Engineer: The site is a helical surface where charged side chains and glutamines sit among leucines and an alanine. How does a binder satisfy those polar groups while also covering the greasy ones?

Analyst: That is the problem a nanobody faces on this target, a bacterial winged helix DNA-binding domain-containing protein. All structures here are predictions, and every verdict on binding is computed from them rather than measured.

Engineer: The target sequence is: MKALDGLDPVFEHRARLAIAVLLARHGEISFARFKQQLELTDGNLGAQLRKLEDAGCIALRRDFVERKPVTWYTLTSAGRKALDRHLQALQAVIATAAG

The starting nanobody, numbered sequentially along its chain, is: QVQLQESGGGLVQAGGSLRLSCAAAGRTSSIFSMGWFRQAPGKEREFVGTMLLLTGTTYYADSVKGRFIISRDNAKNTVYLQMNSLKPEDTAVYYCAASTIYTPRNFAGGYWGQGTQVTVSS

Here is the predicted structure of the unmutated complex.
């Protein structure tokens, strides 16, 4: 099935896919906001974000909000392209099921 | 289920600019891409450009690359087509389209507006 060739291993983990989709929808999201929206431990969330960063799919910046440190995350251009490719591949798989 | 309404068409001199709008209403959560097609008199409807709504990524026909820009309103279900450096060959009825498929080109079975006329005089 050639549709499977478009699936990206970086998004194989459901949390990494969810992180990428949330960043695409909202632009920039803090670590704390991810905790509110995902059922992950801090350690697991941090590990998934690091895997996305290592793959070049997200970038971070450090800031302060009300004198507290905050890390903000965004999709990179490469991350947006990879997410688009992955979602189009999923759509093609779904289309196969519909006949 | 989804209604599309184009606006902003009209008459413009060659070299000029025009901005089209397309507002989507109804069950808009089912739409994954929006964009523009056009049909000149006596010709087949042709692809102009689209946007994948999740990422904002845009795709254009070669004939309009660099001159036309698709953008959107962050808070609303409205997509725009900024048309610059217009040529008489751009004269057509412009249709807004929306797709329930996450692809940049497959709008078969999607939703279509009634169209807005763009006329570029020499």
């Amino acid at each position: 099935m050639k549709a499977l060739d478009g699936l990206d291993p970086v998004f194989e983990h459901r949390a990494r896919l969810a992180i990428a989709v949330l960043l695409a929808r909202h632009g920039e999201i803090s670590f704390a906001r991810f905790k509110q929206q995902l059922e992950l431990t801090d350690g697991n969330l941090g590990a998934q974000l690091r895997k996305l960063e290592d793959a070049g799919c997200i970038a971070l910046r450090r800031d302060f909000v009300e004198r507290k440190p905050v890390t903000w995350y965004t999709l990179t251009s490469a991350g947006r392209k990879a997410l688009d490719r992955h979602l189009q591949a999923l759509q093609a798989v779904i289309a196969t099921a519909a006949g | 289920q989804v209604q599309l309404q184009e606006s902003g068409g009209g008459l413009v001199q060659a070299g000029g600019s025009l901005r089209l709008s397309c507002a989507a209403a109804g069950r808009t959560s089912s739409i994954f891409s929006m964009g523009w097609f056009r049909q000149a008199p006596g010709k087949e409807r042709e692809f102009v450009g689209t946007m994948l709504l999740l990422t904002g990524t845009t795709y254009y026909a070669d004939s309009v690359k660099g001159r036309f820009i698709i953008s959107r309103d962050n808070a609303k279900n409205t997509v725009y087509l900024q048309m610059n450096s217009l040529k008489p060959e751009d004269t057509a009825v412009y249709y807004c389209a929306a797709s329930t498929i996450y692809t940049p080109r497959n709008f078969a079975g999607g939703y279509w507006g009634q169209g807005t006329q763009v006329t570029v005089s020499s």

Where do they meet?

Analyst: In the binder's CDR2, L52 rests on target D84, L54 lies against A24 and R25, and T55 and T57 hydrogen-bond to D84. T55 also bonds to R80 through a backbone contact. In CDR3, I101 touches Q91, P104 touches Q88, and Y102 bonds to D84 while lying across D84, L87 and Q88. Changes are always to the binder, and each mutant is built on and compared with the running best.

Engineer: What does L52Y+Y102V do?

Analyst: It comes out far behind in the prediction, with no reliable binding orientation. Valine lacks the reach and hydroxyl that Y102 offers target D84, while a tyrosine at 52 may crowd that same aspartate. Either could be responsible.

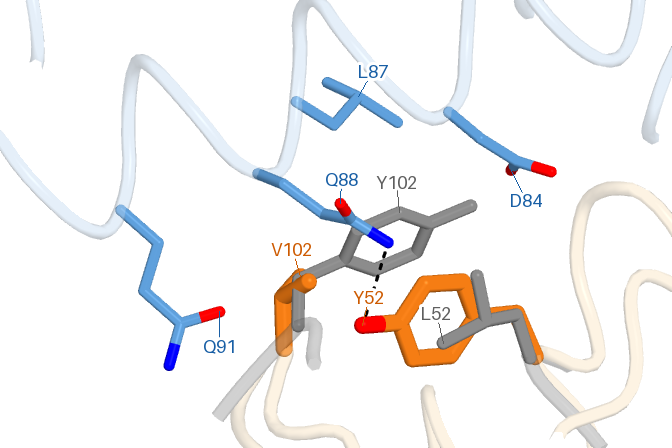
L52Y and Y102V beside target D84, L87, Q88 and Q91, with old side chains gray, new ones orange and target residues blue. Only one of the repeated predictions is pictured each time, with dashes for its possible hydrogen bonds; the text goes by what most predictions agree on, which may be fewer bonds.

Engineer: And I101L+T103V, both in CDR3?

Analyst: The modelled interface improves, making this the running best. Leucine keeps isoleucine's contact with target Q91, and V103 grazes Q91 where threonine had no steady partner. A slightly better nonpolar fit against the glutamine is plausible, but the contacts change too little to explain much.

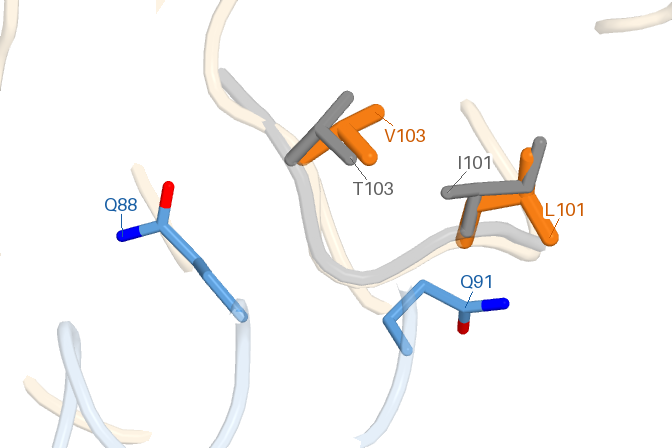
I101L and T103V near target Q88 and Q91.

Engineer: How about Y59I+L101N?

Analyst: It is predicted to be severely damaging, and the complex becomes uncertain. Binder Y59, in CDR2, hydrogen-bonds to target Q88 in the running best, which isoleucine cannot do. Asparagine also makes the leucine's position against Q91 polar.

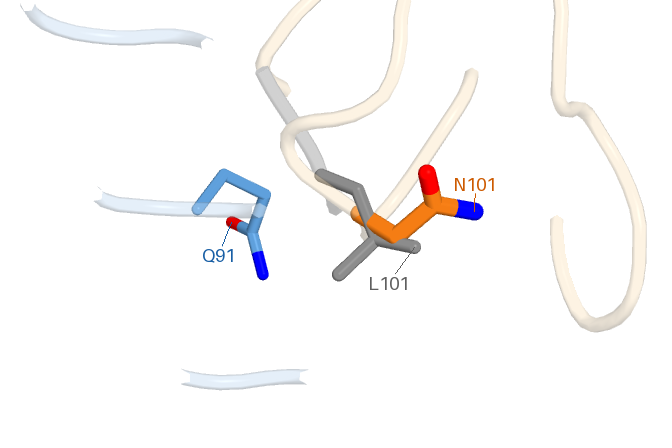
L101N near target Q91, overlaid on the earlier design's pose.

Engineer: What happens with T57K+Y102H?

Analyst: The modelled interface deteriorates sharply, leaving no dependable pose. Both original residues hydrogen-bond to target D84. Lysine might seem a natural partner for aspartate, but it is much longer than threonine, and histidine is shorter than tyrosine, so both may misplace their donors.

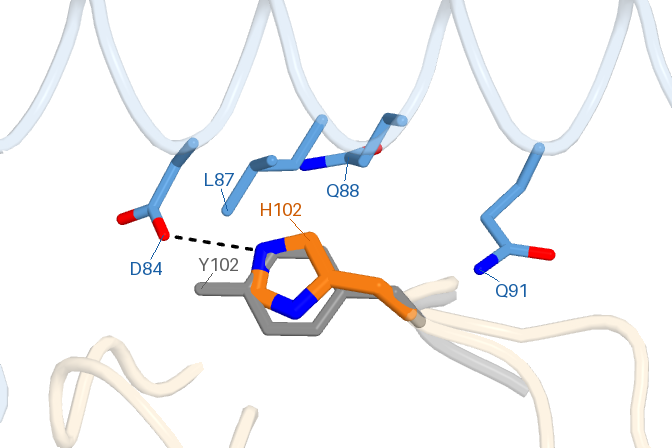
Y102H with target D84, L87, Q88 and Q91.

Engineer: Suppose both positions carry a plain aromatic ring, as in L101F+Y102F?

Analyst: That falls far behind in the prediction, without a settled pose. Phenylalanine keeps the ring at 102 but drops the hydroxyl that can bond to target D84. That loss is a likely cause, though the added bulk facing Q91 at 101 may also matter.

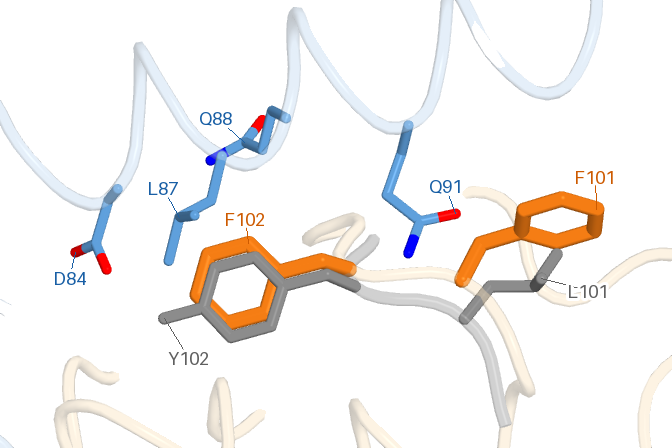
L101F and Y102F with target D84, L87, Q88 and Q91.

Engineer: What of T55I+Y102D?

Analyst: The predicted damage is large, and the binder has no clear placement. Isoleucine removes the hydroxyl T55 presents to target D84. Aspartate at 102 gives up the ring against L87 and Q88 and would probably repel D84.

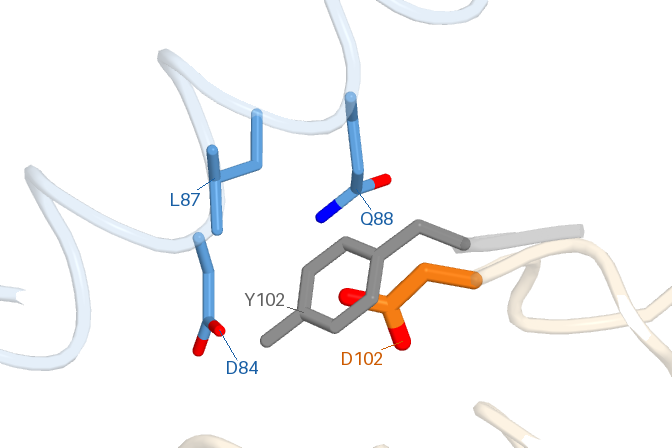
Y102D near target D84, L87 and Q88, overlaid on the earlier design's pose.

Engineer: And L54V+Y102F?

Analyst: This mutant also comes out far behind, with no trustworthy predicted complex. Valine shortens the side chain lying against target A24 and R25. Y102F has now fared badly with different partners, which strengthens suspicion about the missing hydroxyl without isolating it.

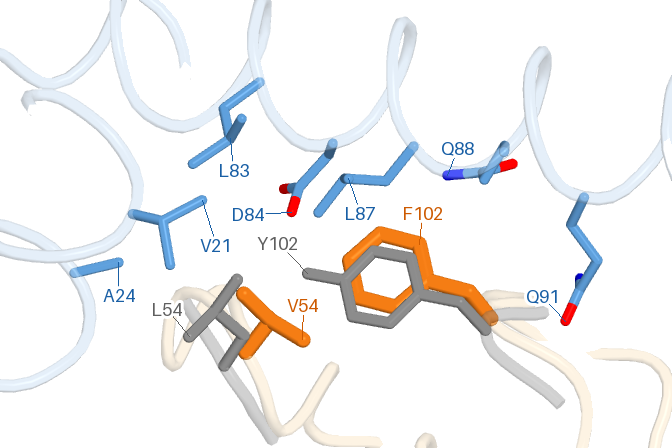
L54V and Y102F with target A24, L83, D84, L87 and Q88.

Engineer: Where does L54I+P104T land?

Analyst: It comes out ahead in the prediction, and both changes join the running best. I54 trades target A24 and R25 for L87, a good hydrophobic match. T104 hydrogen-bonds to Q88, where proline could only lean on it.

Nearby, binder T55 gains contact with target L83, T57 meets K81, and Y102 adds a backbone hydrogen bond with Q88, although Y59 loses its bond to Q88. The loops seem to settle differently, and neither change can take sole credit.

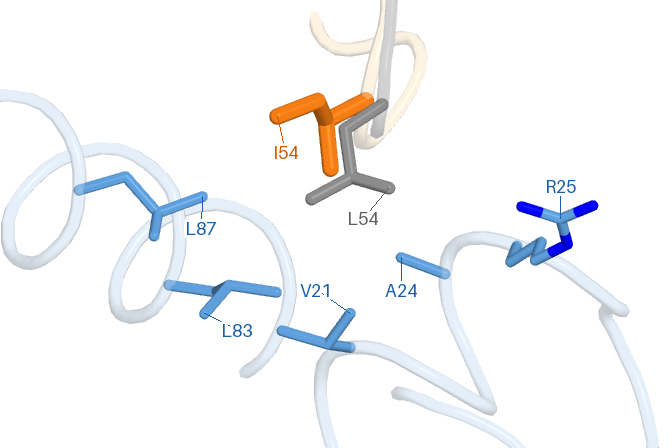
L54I among target V21, A24, R25, L83 and L87.

Engineer: What about smaller side chains, with L52V+T55G?

Analyst: The modelled interface deteriorates badly, and the pose is no longer credible. T55 nestles against target R80, L83 and D84 and bonds to D84. Glycine removes that side chain and may loosen the loop, while valine shortens the reach of 52 toward D84.

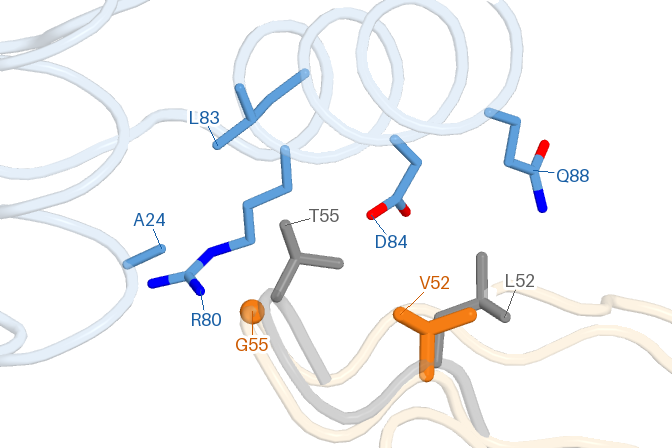
L52V and T55G near target R80, L83 and D84, overlaid on the earlier design's pose.

Engineer: How does I54V+L101Q fare?

Analyst: It is predicted to be highly damaging. V54 still touches target L87 and Q101 still touches Q91, but the losses appear elsewhere: binder T57 leaves K81, and both T104 and the Y102 backbone contact lose their hydrogen bonds to Q88. These side chains may help position their neighbours, so keeping their own contacts is not enough.

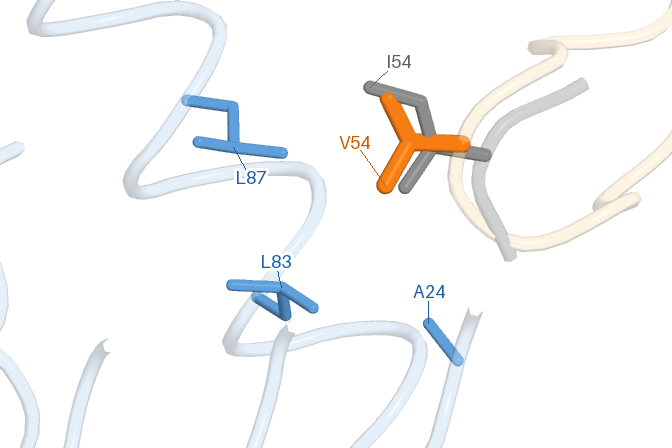
I54V with target A24, L83 and L87.

Engineer: And L101F+Y102E?

Analyst: The prediction puts it far behind, with no convincing pose. In the running best, Y102 bonds to target D84, covers L87, and has backbone hydrogen bonds with Q88 and Q91. Glutamate swaps its ring for a negative charge near D84, and phenylalanine again enlarges the residue facing Q91.

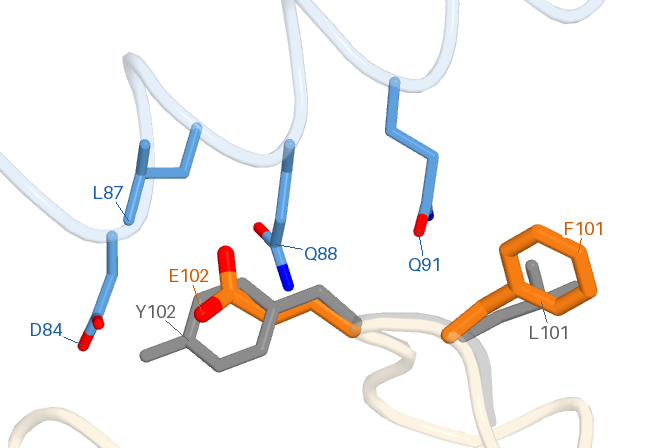
L101F and Y102E near target D84, L87, Q88 and Q91, overlaid on the earlier design's pose.

Engineer: What comes of T57Y+T104Q?

Analyst: The modelled interface deteriorates greatly, and its geometry is left in doubt. The threonines bond to target D84 and Q88 respectively. Both replacements can form hydrogen bonds, but their polar groups sit farther from the backbone and may overshoot those partners.

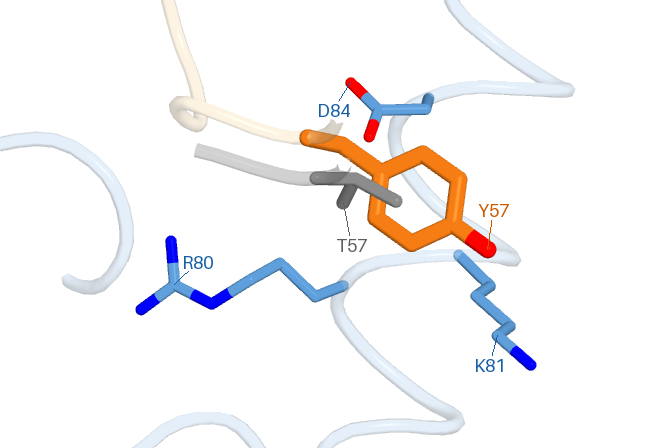
T57Y beside target R80, K81 and D84.

Engineer: How about Y59S+L101Y?

Analyst: It comes out behind in the prediction, though less drastically. Y101 still lies against target Q91, so a ring can fit there. S59 loses tyrosine's faint contact with D84, and binder T57 loses K81. The cost could come from either change.

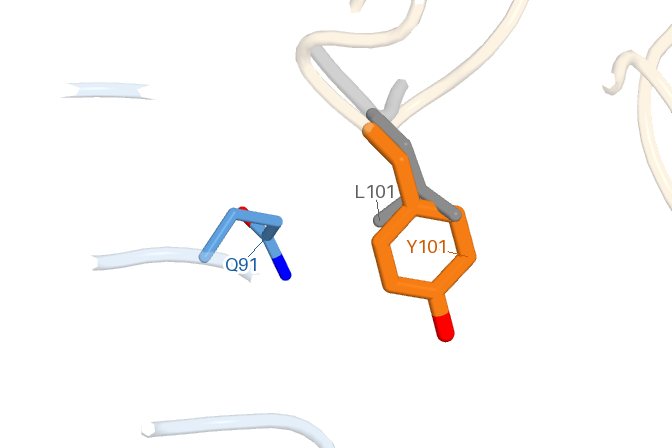
L101Y beside target Q91.

Engineer: What does F32L+T57S give?

Analyst: This pair is predicted to be advantageous and is carried into the running best. S57 keeps the hydrogen bond to target D84 but gives up threonine's contact with K81. Binder Y59 now rests on K81 and bonds to D84, perhaps because removing a methyl group makes room. Residue 32, in CDR1, has no steady target contact before or after, so any contribution from it is probably indirect.

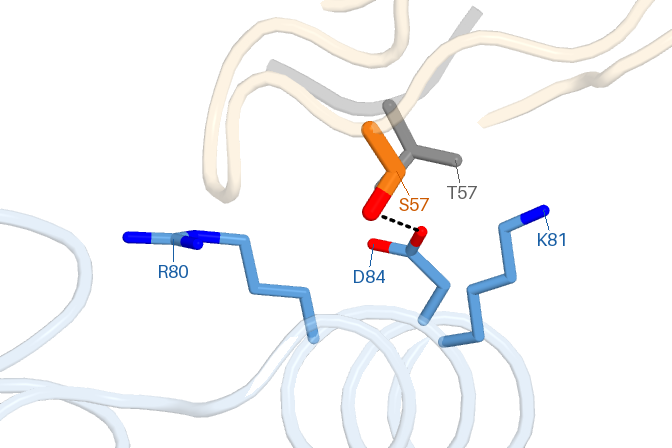
T57S beside target R80, K81 and D84.

Engineer: The target has R80 and K81 nearby. What about T55D+Y59E?

Analyst: The predicted damage is severe, and no firm pose emerges. Both original residues hydrogen-bond to target D84, so these changes put carboxylates beside a carboxylate. Repulsion there may outweigh any attraction to the basic residues.

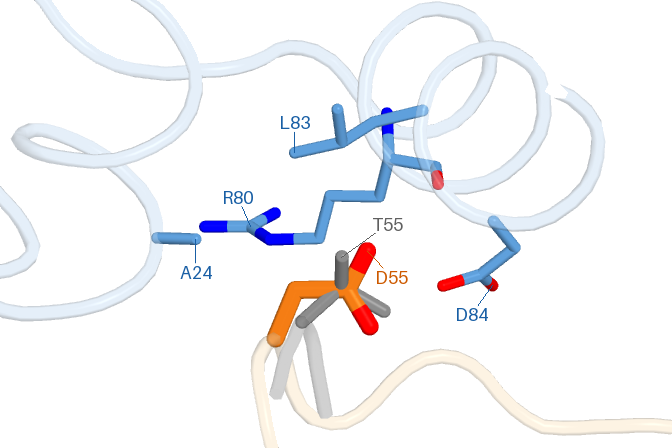
T55D near target R80, L83 and D84, overlaid on the earlier design's pose.

Engineer: And a positive charge, with L52M+T55R?

Analyst: That too lands far behind in the prediction, its placement unresolved. Arginine could pair with target D84, but it must fit threonine's space against L83 and the positive R80. Methionine also replaces the branched leucine on D84 with a more flexible chain.

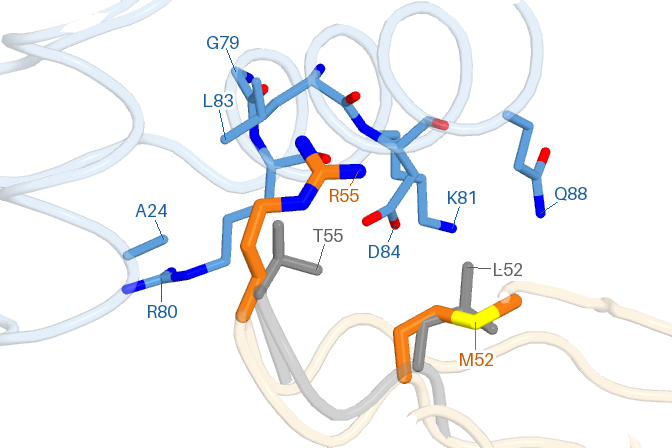
L52M and T55R near target R80, L83 and D84, overlaid on the earlier design's pose.

Engineer: What happens with T55E+Y102Q?

Analyst: The modelled interface deteriorates heavily, with no assured orientation. Both original hydroxyls facing target D84 are gone. Glutamate brings a like charge, and glutamine, although a donor, lacks the ring that covers L87 and Q88.

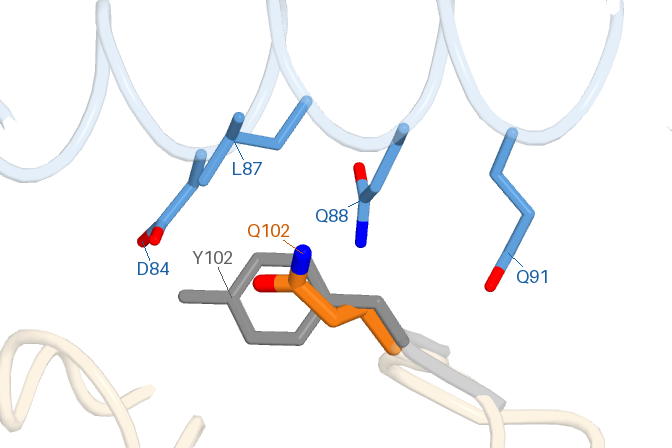
Y102Q near target D84, L87, Q88 and Q91, overlaid on the earlier design's pose.

Engineer: V103T+T104P restores the starting residues there. How does it compare?

Analyst: It comes out behind in the prediction. P104 cannot make threonine's hydrogen bond and only brushes target Q88, while T103 loses the light touch on Q91. Binder L101 also leaves Q91, Y102 loses its backbone bond with Q88, and Y59 leaves K81. This supports V103 and T104 as a pair, probably for how they hold CDR3.

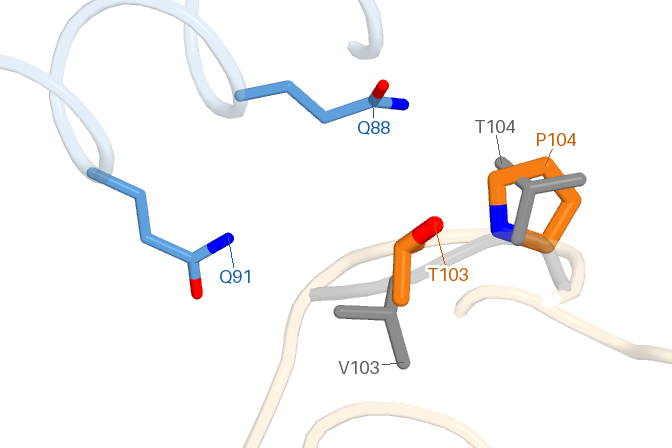
V103T and T104P near target Q88 and Q91.

Engineer: And T55Y+L101V?

Analyst: It is predicted to be very damaging, and the pose becomes unreliable. Tyrosine retains a hydroxyl but may be too large for the spot T55 fills among target R80, L83 and D84. Valine shortens the reach toward Q91.

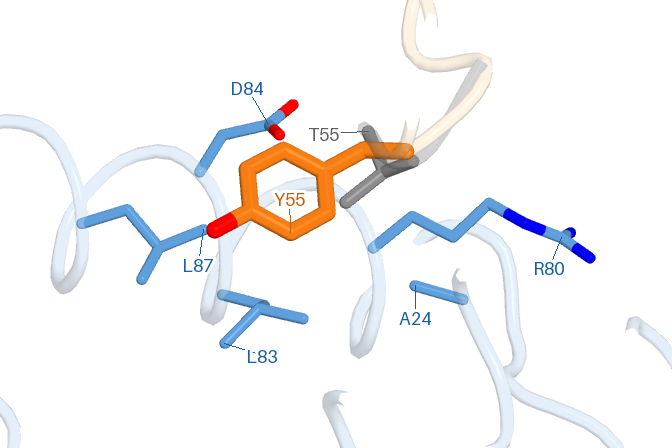
T55Y near target R80, L83, D84 and L87, overlaid on the earlier design's pose.

Engineer: Which design is best overall?

Analyst: The one carrying F32L+L54I+T57S+I101L+T103V+P104T. It comes out far ahead of the start in the prediction, with a confidently modelled interface.

Its sequence is: QVQLQESGGGLVQAGGSLRLSCAAAGRTSSILSMGWFRQAPGKEREFVGTMLLITGSTYYADSVKGRFIISRDNAKNTVYLQMNSLKPEDTAVYYCAASTLYVTRNFAGGYWGQGTQVTVSS

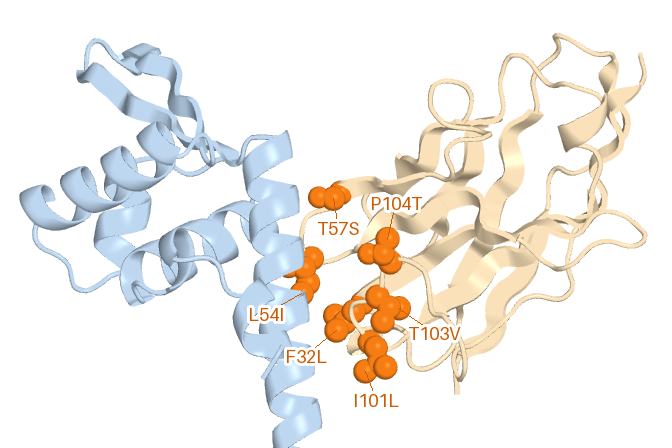
The final complex, with the target pale blue, the binder pale orange and side chains that differ from the start as orange spheres.

Engineer: So what does this target want from a binder?

Analyst: The predictions favor neutral hydrogen-bond donors of the right length around target D84: small hydroxyl residues at binder 55 and 57, and tyrosines at 59 and 102. Y102 also covers target L87 and Q88, while T55 fits against R80 and L83. Every mutant replacing either falls far behind, though always with another change alongside.

Around that polar centre, they favor medium-sized aliphatic residues: binder L52 on target D84, I54 on L87 and L101 on Q91. Binder V103 and T104 go well together, with the threonine bonding to Q88.

They argue against charges of either sign facing D84, bulky residues at binder 55 or 57, trimming the aliphatic contacts to valine, and giving up the tyrosine at 102. Because the changes come in pairs, each of these preferences remains an inference.